# Shaping a nanobody against a Fusobacterium cytoskeletal protein

The target is a polymer-forming cytoskeletal protein from Fusobacterium.

Target sequence: MAVFSRNDKATDTNFSGKEITNIASESEVKGDFKIAGNLQVDGKVSGKIYCNSEVVLSKTSVCDGSIIARKITVQGKYTGHLEADYIELIDNCVVSGEIISNRILMKEGVIFEGTSKHREAFLPDKNIILEIEKKK

Starting nanobody, numbered sequentially along its chain: QVQLQESGGGLVQPGGSLRLSCTASESLDDIAYAGWYRQISGKERELVARIFIVGGDTDYSDSVKGRFTITRDNTKNTVYLQMNSLKRGDTAVYYCNALTEGPDPYENIWGQGTQVTVSS

Here is the predicted structure of the unmutated complex.
């Protein structure tokens, strides 16, 4: 519930027309996850997540293990390994572990303890930049 | 641990085509994505293409988009890179890569590389 009110429309969390898997806030799930499309986690997840698109760990989430995706947004608590082209740490999230990405956005109030390593992105950031340049 | 072996490199004229193969020693079903990197002499290794095992989605660097195609063979543990309209700037050692969970949390697994030379 709180997840859908966190942002109203400001970020325009566009999962690019792909299906969304949602793990509800009352859920606790352990294992290996292969997600074709987008994943939103409001509950507790422990294990390995391979997602071919965007993962959002919402404010209510508590997760540990490893995540590989195109983009990861963390708003809750996370421990472990995160790897994506772009990683956003927002909404006073707490992250401990290793981050591997091209670019990390950390908003004020975020707590991060661990290491960050750079890698080149496959996914260009052109949707944001090109929309501005094209016309607008 | 997964081992990767590249093949298919060689000498080709500008405008020509080559197909690279990357065969894994074990199933690719348990990796996140596989891909191709290249190292142009005197430069750092750079991204070329990747394919996500789940869902089969692909990504390409801007320098090869429209000319190169990455695919996976459903019946083999093999990933291919079809390289068309080759240019002299494509001359490099091409490395297959897989991103998987290894002895540490995550591990990039690399092949030994295969040389591609585009020469007129």
């Amino acid at each position: 519930m709180a997840v859908f009110s966190r942002n109203d429309k400001a970020t325009d969390t566009n999962f690019s027309g792909k299906e969304i898997t949602n793990i509800a806030s009352e859920s606790e799930v352990k294992g290996d996850f292969k997600i074709a499309g987008n994943l939103q986690v409001d509950g507790k997840v422990s294990g390995k997540i391979y997602c071919n698109s965007e993962v959002v760990l919402s404010k209510t989430s508590v997760c540990d293990g490893s995540i590989i995706a195109r983009k990861i947004t963390v708003q809750g608590k996370y421990t472990g390994h995160l790897e994506a082209d772009y990683i956003e740490l927002i909404d006073n999230c707490v992250v401990s572990g290793e981050i591997i990405s091209n670019r990390i956005l950390m908003k004020e109030g975020v707590i991060f303890e661990g290491t960050s390593k750079h890698r080149e992105a496959f996914l260009p950031d052109k949707n944001i930049i090109l929309e501005i340049e094209k016309k607008k | 641990q997964v081992q990767l072996q590249e093949s298919g490199g060689g000498l080709v004229q500008p405008g020509g085509s080559l197909r690279l193969s990357c065969t894994a020693s074990e199933s690719l079903d348990d990796i996140a994505y596989a891909g191709w990197y290249r190292q142009i002499s005197g430069k750092e290794r750079e991204l070329v293409a990747r394919i996500f095992i789940v869902g089969g989605d692909t990504d390409y660097s801007d320098s090869v988009k429209g000319r190169f195609t990455i695919t996976r063979d459903n019946t083999k543990n093999t990933v291919y890179l079809q390289m068309n309209s080759l240019k002299r700037g494509d001359t490099a050692v091409y490395y297959c890569n897989a991103l998987t969970e290894g002895p540490d949390p995550y591990e990039n697994i690399w092949g030994q590389g295969t040389q591609v030379t585009v020469s007129s």

Every structure and binding outcome here comes from prediction rather than measurement.

## CDR2 and the surface around target Arg70

The binder's Phe52 rests against target Asn52 and Arg70, so what does Phe52Asp do? It is predicted to diminish binding sharply, leaving no reliable pose. An acid beside an arginine looks attractive, but the ring probably provides a broad contact that aspartate cannot replace.

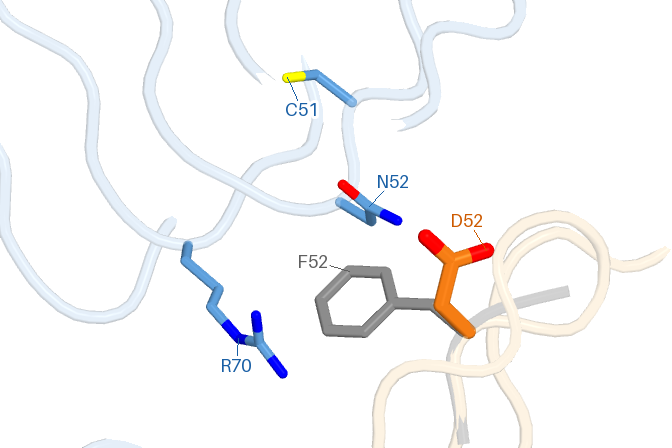
Phe52Asp near target Asn52 and Arg70, with the old side chain gray, the new one orange and target residues blue. Only one of the repeated predictions is pictured each time, with dashes for its possible hydrogen bonds; a bond that most other predictions lack is treated as absent in the text.

The binder's Arg50 forms a salt bridge with target Asp85 but lies near the target's positive Arg70 and Arg119. Binder Asp59 pairs with that Arg70, and both binder residues touch target Phe122. What follows from Arg50Tyr with Asp59Ser? The modelled interface deteriorates badly, and no convincing complex emerges. Lost salt bridges may outweigh any relief from repulsion, though neither change is tested alone.

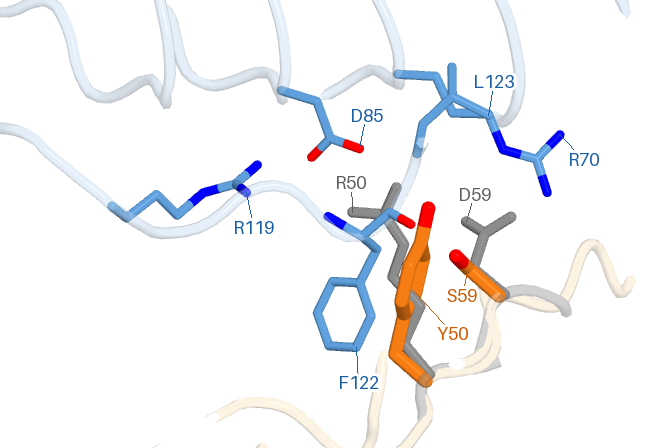
Arg50Tyr and Asp59Ser among target Arg70, Asp85, Arg119 and Phe122.

## The loops around target Tyr50 and Lys34

Binder Asp30 in CDR1 and Thr100 in CDR3 only graze target Tyr50. How does Asp30Met with Thr100Glu fare? The pair is far inferior by the score and cannot be placed with confidence. Such faint original contacts do not explain the loss.

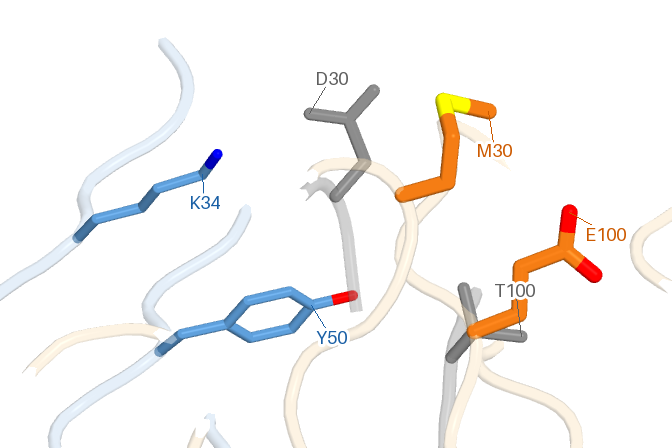
Asp30Met and Thr100Glu with target Lys34 and Tyr50.

Binder Asp57 in CDR2 forms salt bridges with target Lys18 and Arg70, while Tyr106 in CDR3 lies against target Ser66, Ile68 and His81, hydrogen bonding to the serine. What about Asp57Ala with Tyr106Leu? This round is expected to hurt greatly, and the binding mode becomes uncertain. Charge pairing and an aromatic ring disappear together, so either could be responsible.

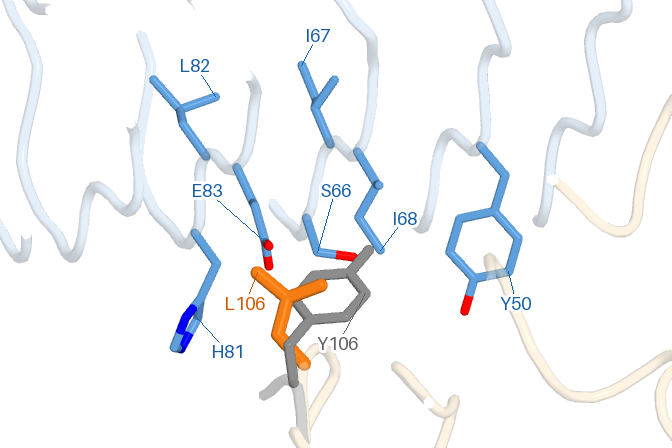
Tyr106Leu beside target Tyr50, Ser66, Ile68 and His81.

In CDR1, Asp29 makes a backbone hydrogen bond with target Lys34, and Ala32 touches target Tyr50 and Ile68. What happens with Asp29Tyr and Ala32Pro? The modelled interface improves, and this design replaces the start as the running best. Both new residues keep the old contacts. Binder Tyr106 gains a hydrogen bond to target Tyr50, while binder Val54 and Leu99 lose touch with target Ala36 and Glu83, respectively. Proline may stiffen the loop usefully, but the credit cannot be divided.

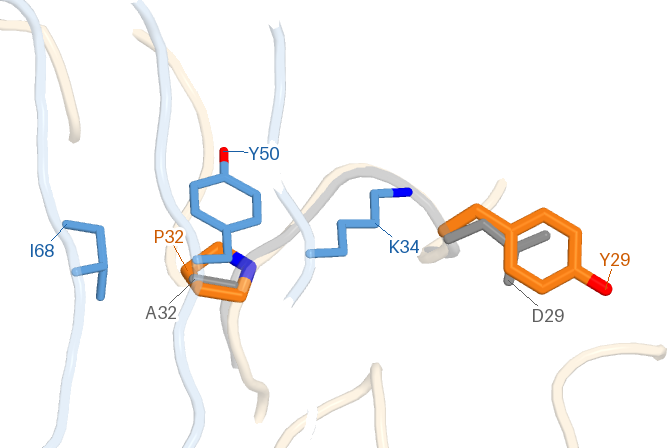
Asp29Tyr and Ala32Pro with target Lys34, Tyr50 and Ile68.

Binder Asp30 now has a salt bridge to target Lys34 and a backbone hydrogen bond with target Tyr50. What does Asp30Glu bring? It is predicted to diminish binding greatly, with no dependable pose. The charge is unchanged, so the extra carbon probably upsets the local geometry.

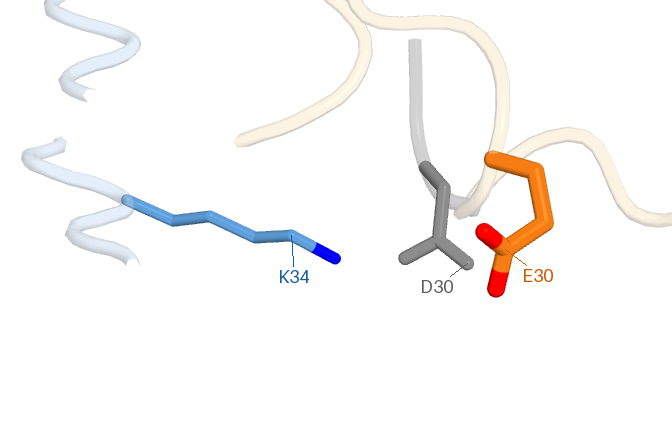
Asp30Glu next to target Lys34.

## Loop contacts from target Asn52 to Ser66

Binder Val54 touches target Lys34 and makes a backbone hydrogen bond with target Asn52. Binder Asp57 also touches that asparagine and pairs with target Lys18 and Arg70. Where do Val54Tyr and Asp57Ala lead? Together they are predicted to boost binding, and both are carried forward. Tyr54 spreads across target Lys34, Ile35 and Ala36. Ala57 gives up the salt bridges but stays against target Asn52, adding a backbone hydrogen bond, and binder Tyr33 gains a hydrogen bond to target Glu83. The ring's wider coverage may outweigh the lost charge.

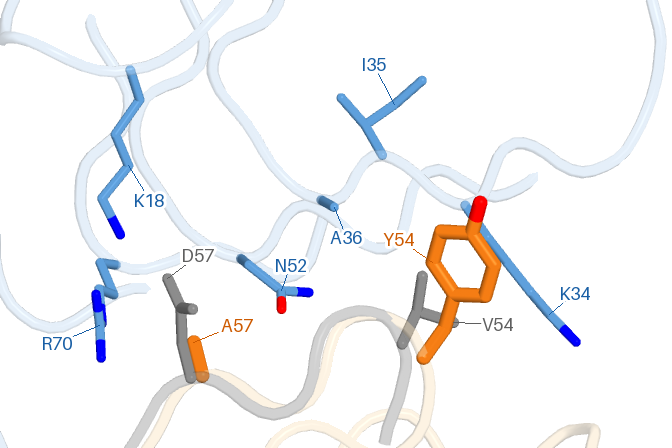
Val54Tyr and Asp57Ala with target Lys18, Lys34, Ile35, Ala36 and Asn52.

Binder Tyr106 hydrogen bonds to target Tyr50 and Ser66 and nestles against both, along with target Ile68 and His81. What if Tyr106Phe removes its hydroxyl? The design is about level by the score, and the running best keeps tyrosine. Phenylalanine preserves the packing without the hydrogen bonds, and binder Glu101 picks up contact with target Lys48. In this setting, the ring seems sufficient.

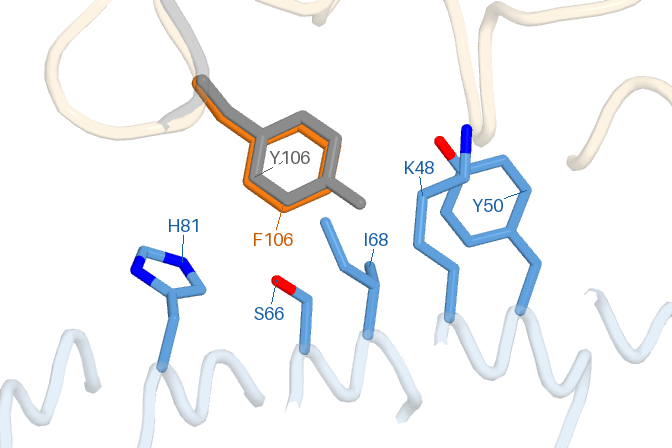
Tyr106Phe among target Lys48, Tyr50, Ser66, Ile68 and His81.

Binder Tyr29 leans on target Lys34 and shares a backbone hydrogen bond with it. How does Tyr29Phe compare? It is expected to hurt, so tyrosine stays. Phenylalanine keeps both contacts, but binder Asp30 and Ala57 lose their backbone hydrogen bonds with target Tyr50 and Asn52, respectively. The local contacts do not explain this, and the effect may be indirect.

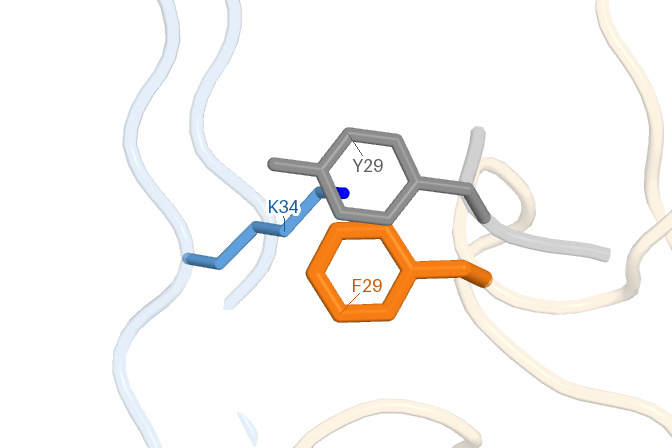
Tyr29Phe beside target Lys34.

Binder Ala57 meets target Asn52 through packing and a backbone hydrogen bond. What if Ala57Asp puts the original acid back? The result is superior by the score and becomes the running best. Asp57 forms a salt bridge with target Lys18 and both touches and hydrogen bonds to target Asn52, although binder Tyr33 loses its bond to target Glu83. This isolates position 57 and suggests that the earlier paired gain comes from Tyr54.

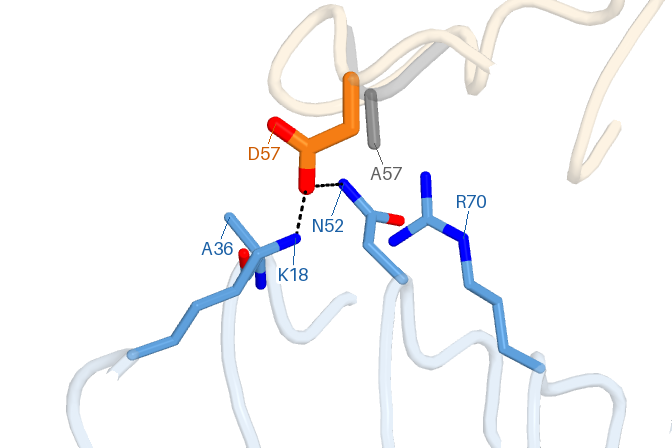
Ala57Asp with target Lys18, Ala36, Asn52 and Arg70.

## The patch at target Ile68 and the charged loops

Binder Ile31 just brushes target Tyr50, and binder Leu99 sits against target Ile68. What comes of Ile31Val with Leu99Ser? The modelled interface deteriorates severely, and no trustworthy arrangement remains. Trading a hydrophobic contact for a small polar side chain is a plausible cause, though the valine may contribute.

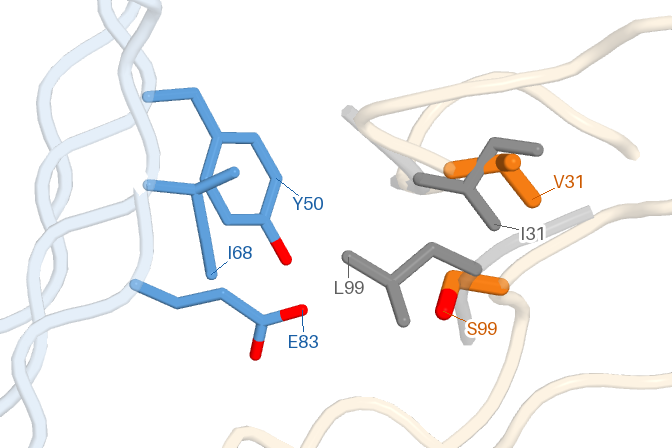
Ile31Val and Leu99Ser with target Tyr50, Ile68 and Glu83.

With binder Phe52 against target Asn52 and Arg70, and binder Asp57 engaging target Lys18 and Asn52, what do Phe52Tyr and Asp57Ser do? They are expected to hurt badly, leaving the pose in doubt. Serine cannot form a salt bridge, but alanine at 57 still allows a defined complex, so the added hydroxyl at 52 may share the blame.

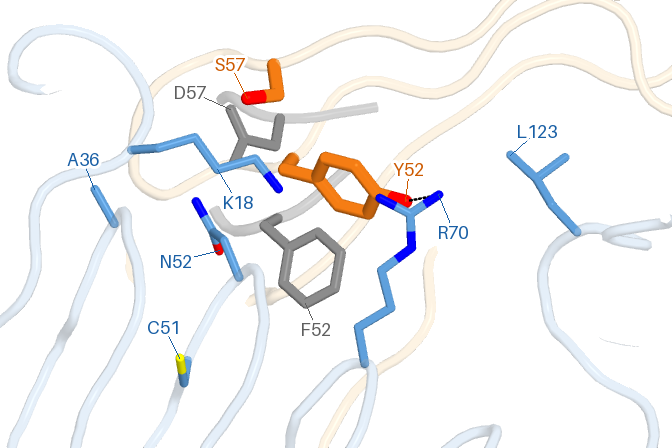
Phe52Tyr and Asp57Ser near target Lys18, Asn52 and Arg70.

Binder Tyr106 still contacts target Tyr50, Ser66, Ile68 and His81, now hydrogen bonding only to the serine. How does Tyr106Phe fare in this running best? It is far inferior by the score. The ring loses the bond to target Ser66 and contact with target His81, while binder Asp30 and Asp57 lose hydrogen bonds to target Tyr50 and Asn52, respectively. The same change is neutral with binder Ala57, so the hydroxyl's value may depend on how the whole binder sits.

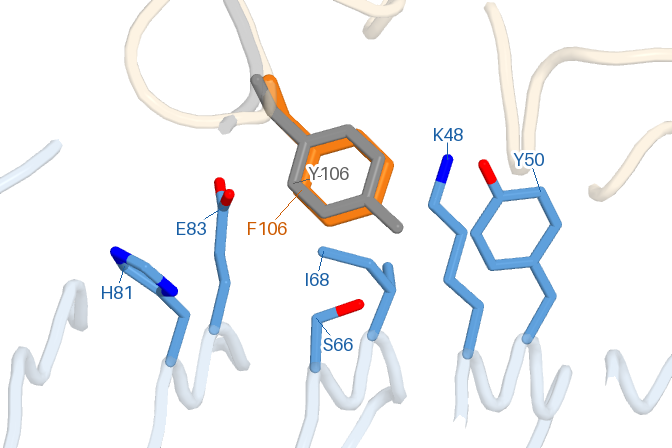
Tyr106Phe with target Tyr50, Ser66, Ile68, His81 and Glu83.

Binder Asp57 bonds with target Lys18 and Asn52, whereas binder Asp104 scarcely reaches target His81 and Glu98. What about Asp57His with Asp104Asn? The pair is predicted to diminish binding steeply, with no credible placement. Histidine's bulk and lack of negative charge may suit the lysine poorly, but this round cannot separate the changes.

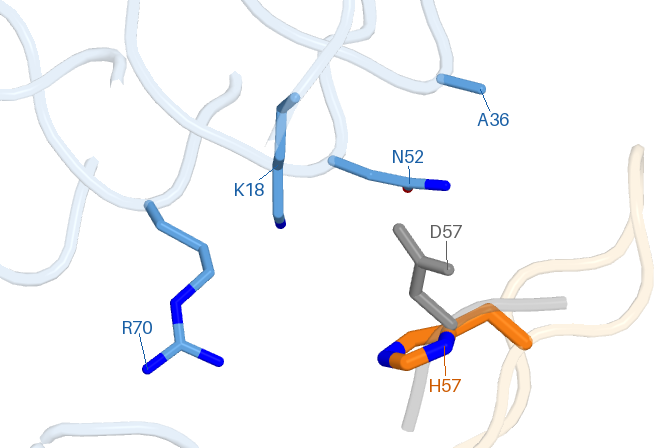
Asp57His near target Lys18, Ala36, Asn52 and Arg70.

Given that binder Tyr106 covers target Tyr50, Ile68 and His81 and bonds to target Ser66, what is the effect of Tyr106Arg? The modelled interface deteriorates drastically, and the binder finds no settled position. A flexible, charged side chain is probably a poor substitute for a flat ring on this largely uncharged patch.

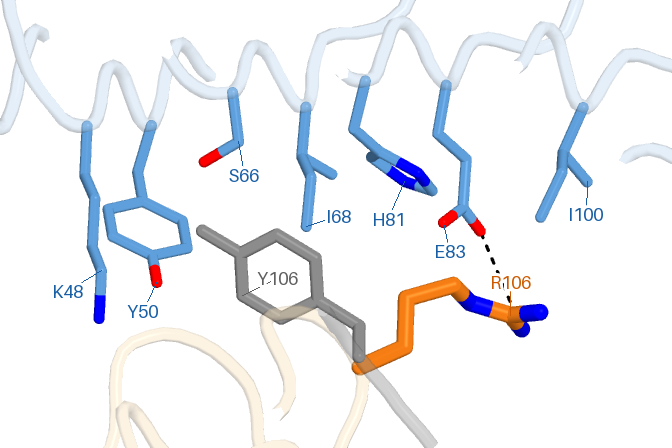
Tyr106Arg among target Lys48, Tyr50, Ser66, Ile68 and His81.

Binder Arg50 still pairs with target Asp85 and touches target Phe122, close to the target's Arg70 and Arg119. What does the uncharged side chain of Arg50Met do? It is expected to hurt greatly, and the complex is no longer well defined. As the tyrosine variant also suggests, the salt bridge probably matters more than the nearby like charges.

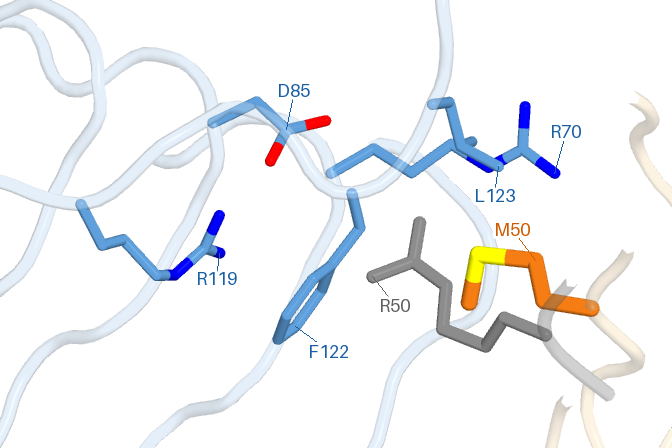
Arg50Met with target Arg70, Asp85, Arg119 and Phe122.

## The whole interface

The overall best design carries Asp29Tyr, Ala32Pro and Val54Tyr. It is far superior to the start by the score, and its interface is predicted with confidence.

Final nanobody: QVQLQESGGGLVQPGGSLRLSCTASESLYDIPYAGWYRQISGKERELVARIFIYGGDTDYSDSVKGRFTITRDNTKNTVYLQMNSLKRGDTAVYYCNALTEGPDPYENIWGQGTQVTVSS

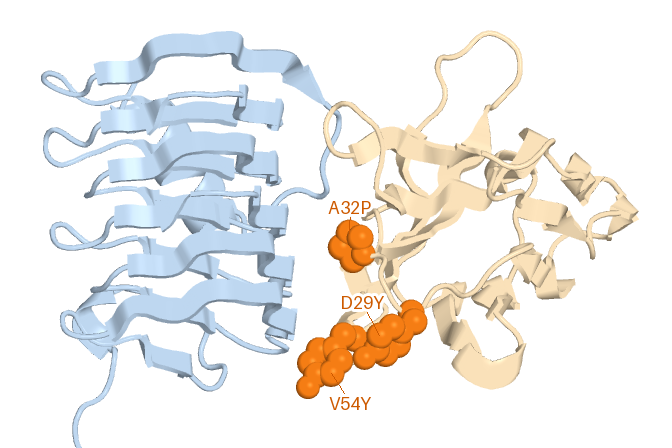
The final complex, with the target pale blue, the binder pale orange and the side chains that differ from the start as orange spheres.

Over target Tyr50 and Ile68, the predictions favor rings and hydrophobic side chains, supplied by binder Pro32, Tyr33, Leu99 and Tyr106. Of these, only Tyr106 is tested alone, and the best design depends on its hydroxyl as well. Beside target Lys34, they favor tyrosines at binder positions 29 and 54, and against target Asn52 and Arg70, a phenylalanine at binder position 52.

Around that packing, the predictions favor matched charges: binder Asp30 with target Lys34, binder Asp57 with target Lys18, binder Arg50 with target Asp85 and, less directly tested, binder Asp59 with target Arg70. They weigh against neutralizing these pairs or putting a charge in place of binder Phe52 or Tyr106. Even conservative changes deserve caution, since lengthening binder Asp30 or removing the hydroxyl of binder Tyr29 is expected to hurt.